Mutating a minibinder against a sulfurtransferase

The target is a sulfurtransferase from Actinomycetes.

Target sequence: MHTELFRRSGRGTFAPTYDGVDDQLADARSRLDRLSPRAAYQEVLWERGILVDIRPAAQRQQEGEVHPSLSPLVVERNVLEWRFDPRHDARLPQASYDARVIVLCQEGYTSSLAADSLLRLGISRSTDVVGGFAAWQALSLPVA

Starting binder sequence: MNKKLVRETKKEAIKTAKNPTPEGVRKLIKYAKKLAKEVPKPKKNDAQFVKQMGIGLADYMMEMAAKSPEVKKELEGKIKKVKKEVKKAN

Predicted structure:
């Protein structure tokens, strides 16, 4: 006899949490202490945080990369959570619950969602860079 | 680019930031002057890194001054000169 007669899926039956992506983004940012590019640079330069570039390879080739002396990690958005989850076998050596992960995307939108995702995994010091790599470049911060 | 200078500057800056003292900051001022005098032969981007590191070090010492009256006094009148030297570099 089937013992799971009342299995409930909540996924397809609940109301949307957000009134569009801008609301979702604002909600994610409400939990982040977001960094200007200059502040992010300062933290990374003095080894208080790890800069994590989540951009795809094609975008990095087109737009440029952070100077290698700042030791940026390239971890594309689609694997980010697995690479930083301290419980997972796919984790990077840098993955820990006390890691200061500073997420960088191109313009500072996707990075907010990504940083909030890491925060919800217990990586409570996670944040992102306002304006992304574009703003980093506009401020003449070091690039490759 | 003088990678040894970059490494030693980072090490001392991180150490002094944890316990800001006038002695530590005097060492950082010396490192800032060394960065300003560094003339990297390689690419423009490495020269820009050294310049930005010097500016970042000056800003870091100002952060330390906010946490320590002794460091603030040590930096009084010196930080403007150091920033000027760093901005002229490269």
């Amino acid at each position: 006899m089937h013992t799971e007669l009342f299995r409930r899926s909540g996924r397809g039956t609940f109301a949307p949490t957000y009134d569009g992506v801008d609301d979702q983004l604002a909600d994610a940012r409400s939990r982040l202490d977001r960094l200007s590019p200059r502040a992010a640079y300062q933290e990374v330069l003095w080894e208080r945080g790890i800069l994590v570039d989540i951009r795809p390879a094609a975008q990095r080739q087109q737009e440029g990369e952070v100077h290698p002396s700042l030791s940026p990690l390239v971890v594309e958005r689609n694997v980010l959570e697995w690479r930083f989850d301290p419980r997972h076998d796919a984790r990077l050596p840098q993955a820990s619950y006390d890691a200061r992960v500073i997420v960088l995307c191109q313009e500072g939108y996707t990075s907010s969602l990504a940083a909030d995702s890491l925060l919800r995994l217990g990586i409570s010091r996670s944040t992102d860079v306002v304006g992304g790599f574009a703003a980093w470049q506009a401020l003449s911060l070091p690039v490759a | 680019m003088n990678k040894k200078l970059v490494r030693e500057t980072k090490k001392e800056a991180i150490k002094t930031a944890k316990n800001p003292t006038p002695e530590g900051v005097r060492k950082l001022i010396k490192y800032a002057k060394k960065l300003a005098k560094e003339v990297p032969k390689p690419k423009k981007n490495d020269a820009q890194f050294v310049k930005q590191m010097g500016i970042g070090l000056a800003d870091y010492m100002m952060e330390m001054a906010a946490k320590s009256p002794e460091v603030k006094k040590e930096l009084e009148g010196k930080i403007k000169k150091v920033k000027k030297e760093v901005k002229k570099a490269n």

Every structure and every effect on binding described here comes from computation, not from experiment.

Round 1. Would passing over N to H at position 45 and Q to W at position 52 mean missing a better binder? Result: No, predicted binding is about the same, and the starting design remains the baseline. Binder H45 keeps the contacts of N45 with target V143 and A144. Binder W52 trades a hydrogen bond to target R38 for broader packing, while binder D59 gains a salt bridge to that arginine. The gains and losses may cancel.

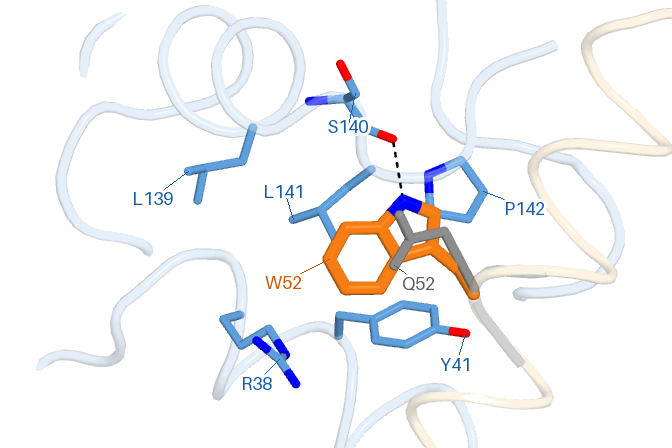
Q to W at position 52 near target R38, Y41 and P142, with the old side chain gray, the new one orange and target residues blue. Here and below, any dashes link polar atoms that lie close in one sampled model; the text counts only contacts that most of the models share.

Round 2. Is binding increased, decreased or unchanged by K to R at position 10, M to Y at position 53 and G to Y at position 56? Result: Greatly decreased, in the prediction. In the baseline, binder K10 and M53 lie against target W46, and the backbone of binder G56 hydrogen-bonds to target Q42. The variant cannot be placed reliably. A tyrosine may not fit where glycine comes so close, but no mutation is tested alone.

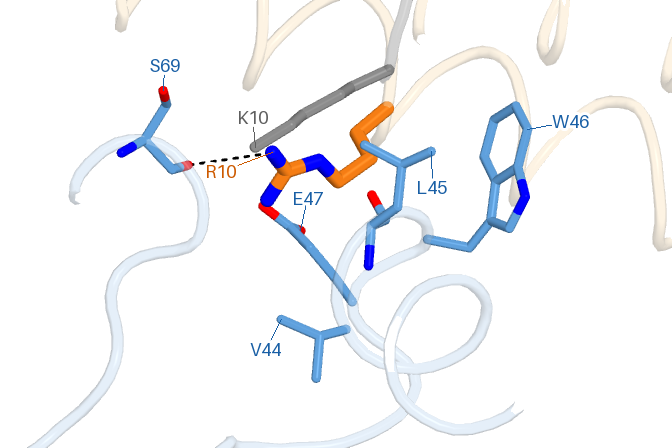
K to R at position 10, near target L45, W46 and E47.

Round 3. After A to L at position 13 and F to W at position 49, does the binder hold the target more or less tightly? Result: Far less tightly, the prediction suggests. Binder A13 normally touches target W46, and binder F49 nestles among target H67, S69, L70 and P142. Both replacements are larger, so crowding is plausible, though there is no dependable structure to confirm it.

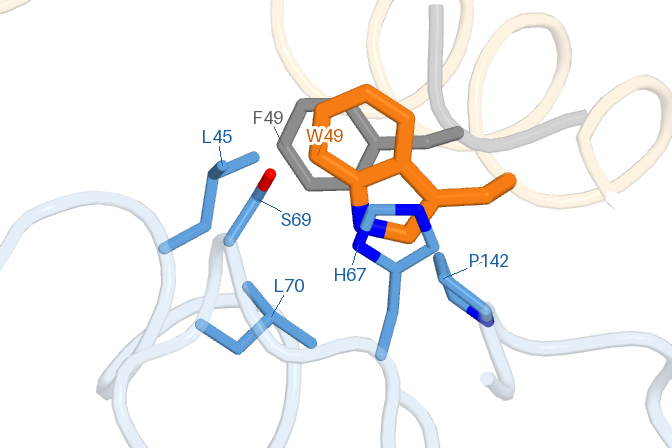
F to W at position 49, overlaid on the baseline pose beside target H67, S69, L70 and P142.

Round 4. G to N at position 56 with E to Y at position 63: good idea or bad idea for binding? Result: Bad idea; predicted binding drops steeply, and no clear binding arrangement emerges. The mutations add a side chain where the binder's backbone meets target Q42 and remove the charge that pairs with target R48. Either could contribute.

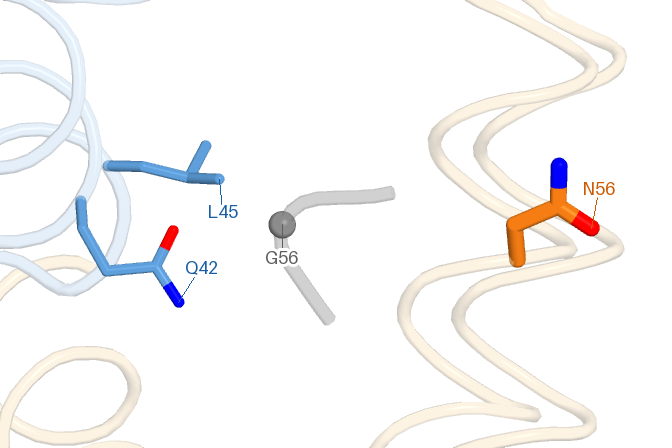
G to N at position 56, overlaid on the baseline pose beside target Q42 and L45.

Round 5. Is this binder improved by M to Y at position 53 and Y to F at position 60? Result: It appears not; computed binding is far worse. Binder Y53 keeps the methionine's contacts with target Y41, L45 and W46, and binder F60 stays on target W46 while also reaching R48. Binder I14 loses touch with target W46, but these modest changes hardly explain so large a decline.

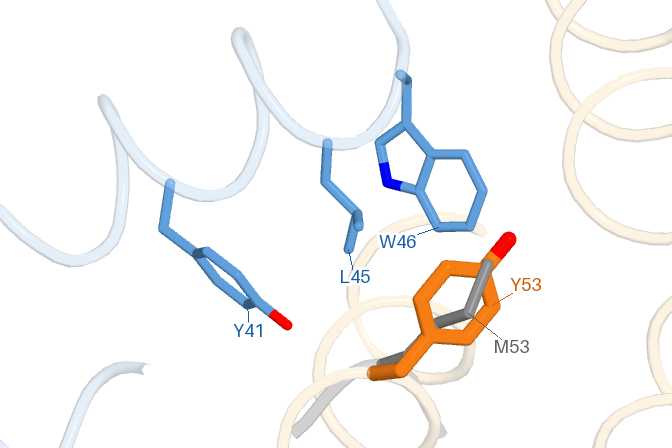
M to Y at position 53, with target Y41, L45 and W46.

Round 6. Do N to S at position 45, L to M at position 57 and Y to R at position 60 make a better, worse or equivalent binder? Result: A far worse binder is predicted, with no trustworthy placement. In the baseline, binder N45 meets target V143 and A144, while binder L57 and Y60 rest on target W46. Exchanging an aromatic ring for a charged, flexible side chain may loosen the packing around that tryptophan.

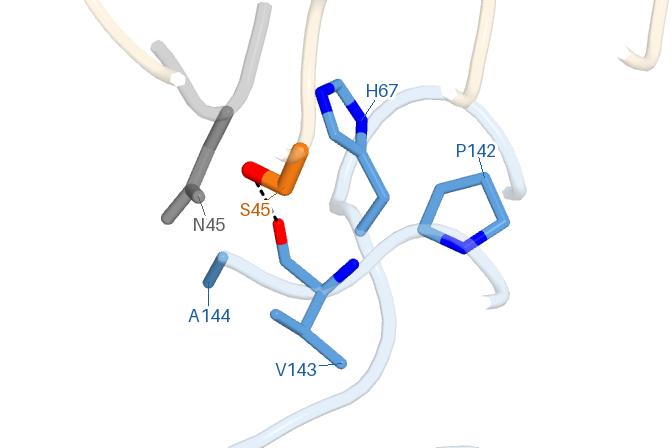
N to S at position 45, with target H67, P142, V143 and A144.

Round 7. Would skipping N to T at position 45 and Q to A at position 48 mean missing a better binder? Result: No, expected binding is about the same, and the baseline stands. Binder T45 still touches target V143 and A144, but the hydrogen bonds from binder positions 45 and 48 to the target backbone disappear, as does the packing of binder Q52 against target Y41. These bonds seem dispensable, perhaps because water can replace them.

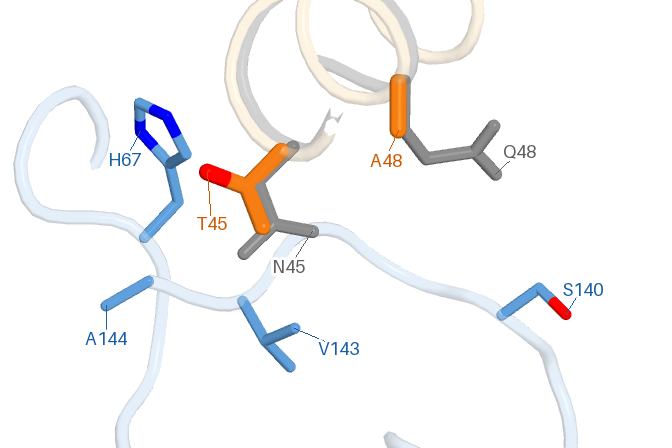
N to T at position 45 and Q to A at position 48, with target H67, S140, V143 and A144.

Round 8. How would you classify binding after I to V at position 14 and F to L at position 49: increased, decreased or unchanged? Result: Decreased, according to the model. Binder V14 only grazes target W46 and no longer reaches E47. Binder L49 keeps target H67 and P142 but loses S69 and L70. Binder K10 and M53 also come off target W46, although binder Q52 gains some packing. The smaller side chains probably fill the interface less well.

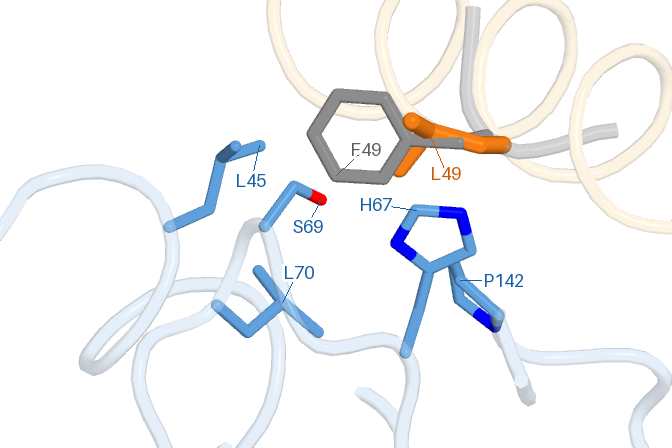
F to L at position 49, with target L45, H67, S69, L70 and P142.

Round 9. With N to F at position 45, D to S at position 46 and L to D at position 57, is binding stronger or weaker? Result: Much weaker, as modelled, and the binder's position is uncertain. The mutations remove the aspartate that hydrogen-bonds to target H67 and put a charge where leucine covers target W46. Burying that charge is a likely cost, and the added bulk near target V143 may be another.

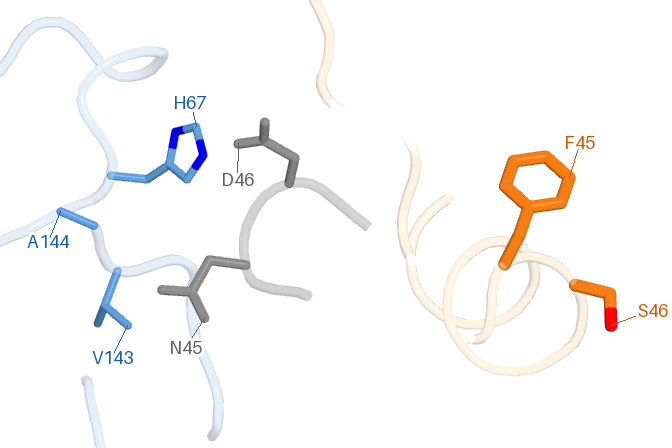
N to F at position 45 and D to S at position 46, overlaid on the baseline pose beside target H67, V143 and A144.

Round 10. K to E at position 10 plus D to I at position 46: good move or bad move? Result: Bad move; predicted affinity falls sharply, leaving no reliable complex to inspect. Isoleucine's side chain cannot make the aspartate's hydrogen bond to target H67. Binder position 10, which touches target W46 in the baseline, turns negative and may be repelled by neighboring target E47.

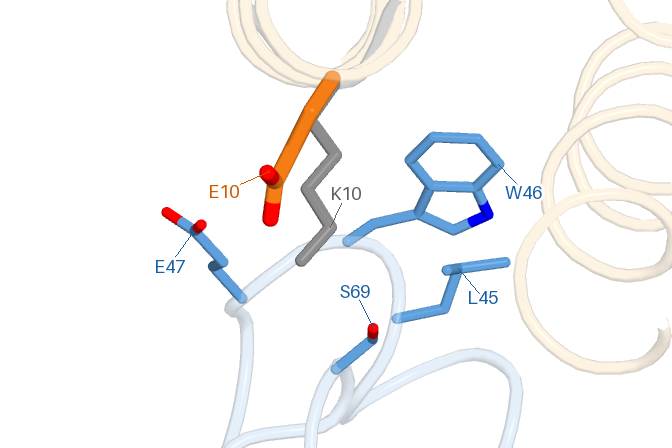
K to E at position 10, overlaid on the baseline pose beside target W46 and E47.

Round 11. Do A to S at position 13 and E to V at position 63 improve the binder? Result: Apparently not; computed binding worsens greatly, and the docking is unresolved. Serine brings a hydroxyl to a nonpolar contact with target W46, and valine cannot form the salt bridge to target R48. Valine also suits helices less well than glutamate, which may add to the loss.

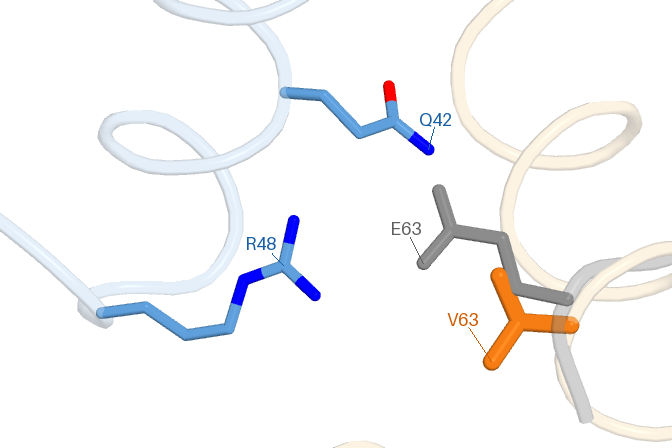
E to V at position 63, overlaid on the baseline pose beside target Q42 and R48.

Round 12. Evaluate I to R at position 14, D to H at position 46 and F to L at position 49: better, worse or equivalent? Result: Far worse in predicted binding. The binder sits differently, with its R14 forming a salt bridge to target E47 but leaving W46. Binder H46 has no lasting contact, and binder L49 moves from the patch around target H67 to R38, Y41 and L141. The new charge pair does not seem to make up for the lost anchoring.

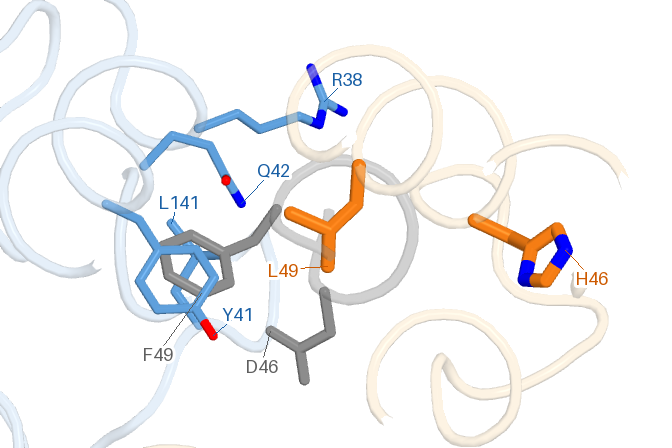
F to L at position 49 and D to H at position 46, with the old binder overlaid on the variant's pose near target R38, Y41, Q42 and L141.

Round 13. Would leaving out K to R at position 15, N to S at position 19 and K to A at position 88 mean missing a better binder? Result: Yes, predicted binding improves, and all three mutations enter the baseline. None of these binder positions, in helix 1, a loop and helix 4 respectively, touches the target consistently before or after. The contacts do not explain the gain, though an effect on the binder's own fold is possible.

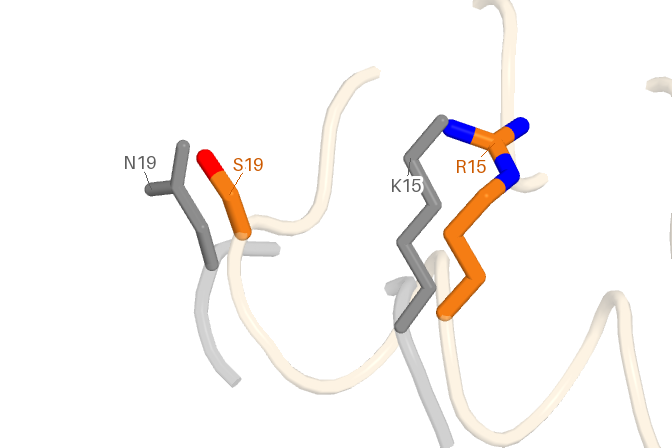
K to R at position 15 and N to S at position 19, with no target residue near enough to show.

Round 14. Do F to I at position 49 and I to M at position 55 leave binding increased, decreased or unchanged? Result: Greatly decreased from the new baseline, by computation, with no convincing placement. Binder I55 only brushes target R38, whereas binder F49 fills the patch between target H67 and P142. Loss of the flat aromatic ring is the likelier cause, but this pair cannot establish that.

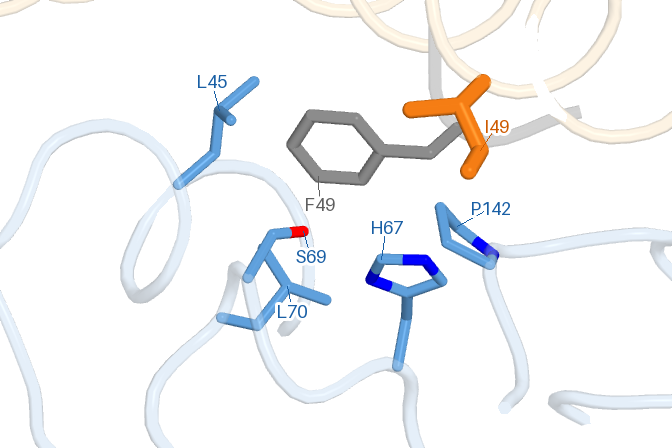
F to I at position 49, with target L45, H67, S69, L70 and P142.

Round 15. After P to A at position 42 and K to E at position 87, does the binder hold on more or less tightly? Result: More tightly, the model suggests, and both mutations join the baseline. Neither binder position, one in a loop and one in helix 4, has a stable target contact before or after. Elsewhere, binder Q48 gains packing against target P142, and binder E63 loses its salt bridge to target R48. The benefit may be indirect, perhaps through a small adjustment of helix 3.

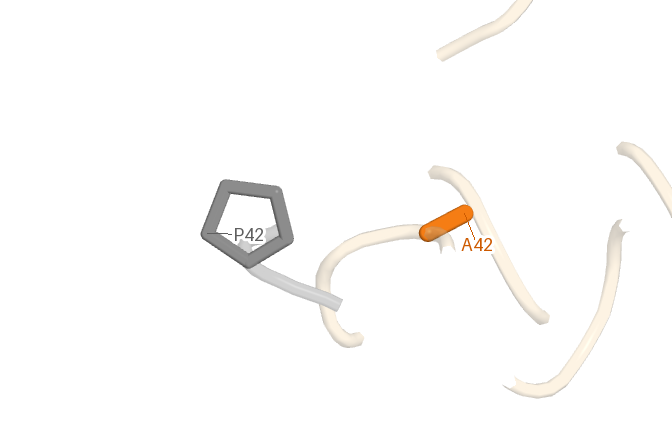
P to A at position 42, with the old binder overlaid on the variant's pose and no target residue in range.

Round 16. M to S at position 1, A to S at position 13 and I to Q at position 14: good idea or bad idea? Result: Bad idea; expected binding drops. Binder S1 loses the methionine's contact with target H67, while binder S13 still touches target W46. Binder Q14 replaces packing against target W46 and E47 with a hydrogen bond to the W46 backbone, and binder K10 stops packing against E47. Nonpolar contact seems worth more here than the added bond.

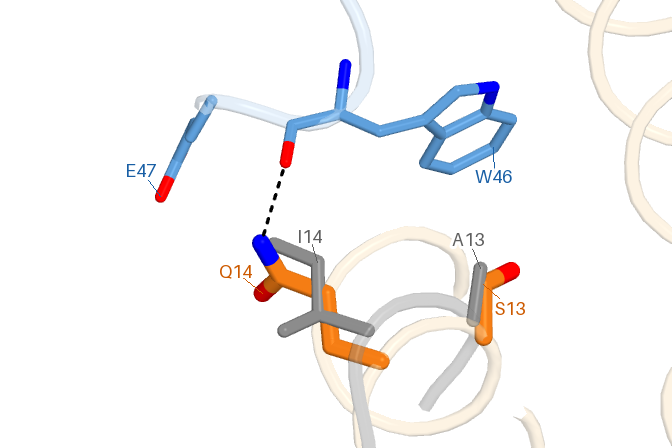
I to Q at position 14 and A to S at position 13, with target W46 and E47.

Round 17. Is the binder improved by A to L at position 13, N to V at position 45 and I to V at position 55? Result: It appears not; predicted binding is far poorer, and the complex is ill defined. In the baseline these positions meet target W46, the target's C-terminal end and, faintly, target R38. Leucine at binder position 13 also accompanies the loss in round 3, suggesting limited room there without proving it.

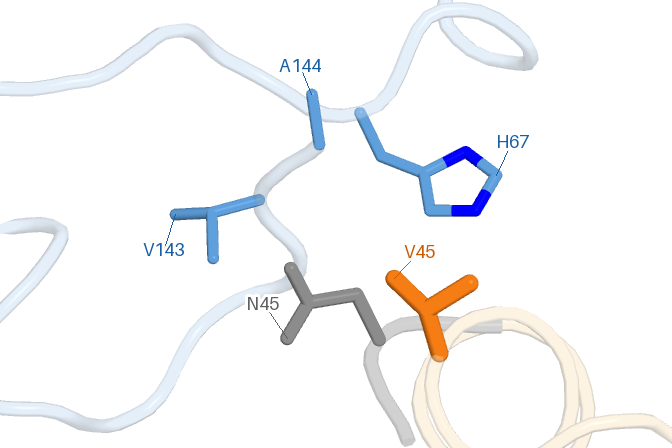
N to V at position 45, with target H67, V143 and A144.

Round 18. Is the binder better, worse or equivalent with I to A at position 14, D to A at position 46 and Q to Y at position 52? Result: Far worse, as computed. Binder A14 falls short of target W46 and E47, binder A46 loses the hydrogen bond to target H67, and binder Y52 loses the one to target R38. Binder N45 and K10 shed contacts too, so the decline probably reflects loosening at several sites.

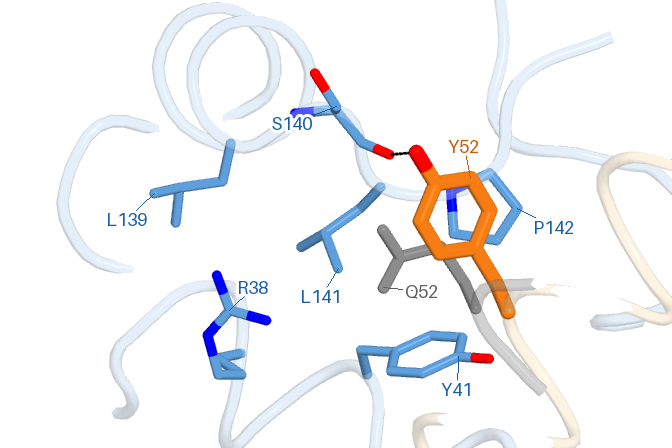
Q to Y at position 52, with target R38, Y41, S140, L141 and P142.

Round 19. Would setting aside D to L at position 46 and L to G at position 57 mean missing a better binder? Result: No, predicted binding declines steeply, and no credible complex is found. Leucine lacks the aspartate's polar group for bonding to target H67. Glycine removes the side chain that lies on target W46 and may also destabilize the binder's helix 3.

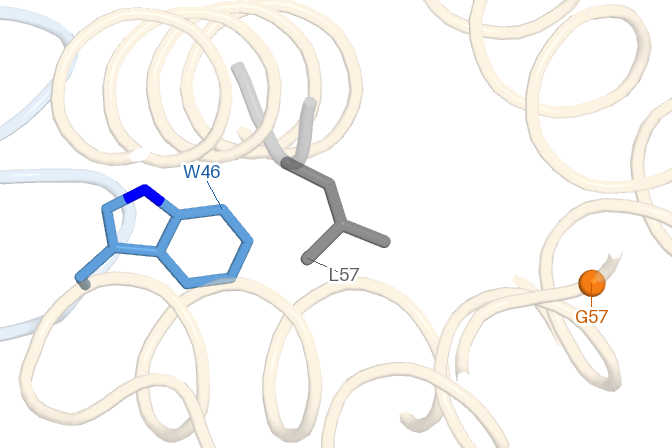
L to G at position 57, overlaid on the baseline pose beside target W46.

The best design overall is the baseline from round 15. It carries K to R at position 15, N to S at position 19, P to A at position 42, K to E at position 87 and K to A at position 88. Its predicted binding is far better than that of the starting design, and its interface is modelled with confidence.

Final binder sequence: MNKKLVRETKKEAIRTAKSPTPEGVRKLIKYAKKLAKEVPKAKKNDAQFVKQMGIGLADYMMEMAAKSPEVKKELEGKIKKVKKEVEAAN

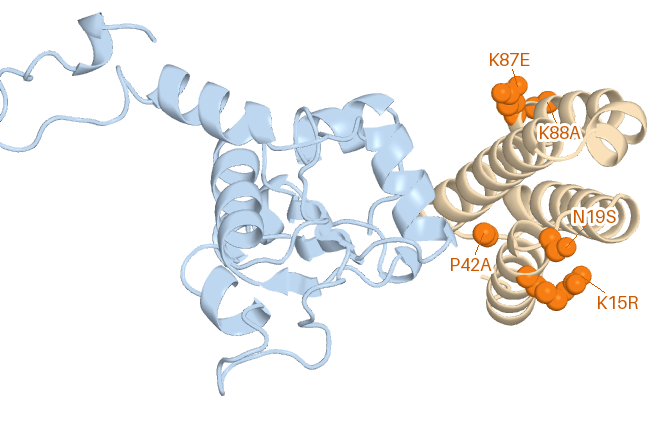
The final complex, with the target pale blue, the binder pale orange and side chains that differ from the start as orange spheres.

The predictions favor a largely nonpolar cradle for target W46, built from the binder's small A13, hydrophobic I14, M53 and L57, and aromatic Y60. They also favor binder F49 against target L45, H67, S69, L70 and P142, since every variant with W, L or I there fares worse. Around this core, they favor keeping binder D46 to bond with target H67, a positive K10 near target E47, and G56 where the backbone approaches target Q42. Because the mutations come in groups, each single-position preference is an inference.

Binder positions 45, 48 and 52 tolerate some substitutions, and the salt bridge from binder E63 is absent from the best design. The predictions argue against crowding binder positions 13 and 56, or shrinking or adding charge to the hydrophobic side chains around target W46. They favor preserving these contacts while varying positions away from the interface, where all the retained mutations lie.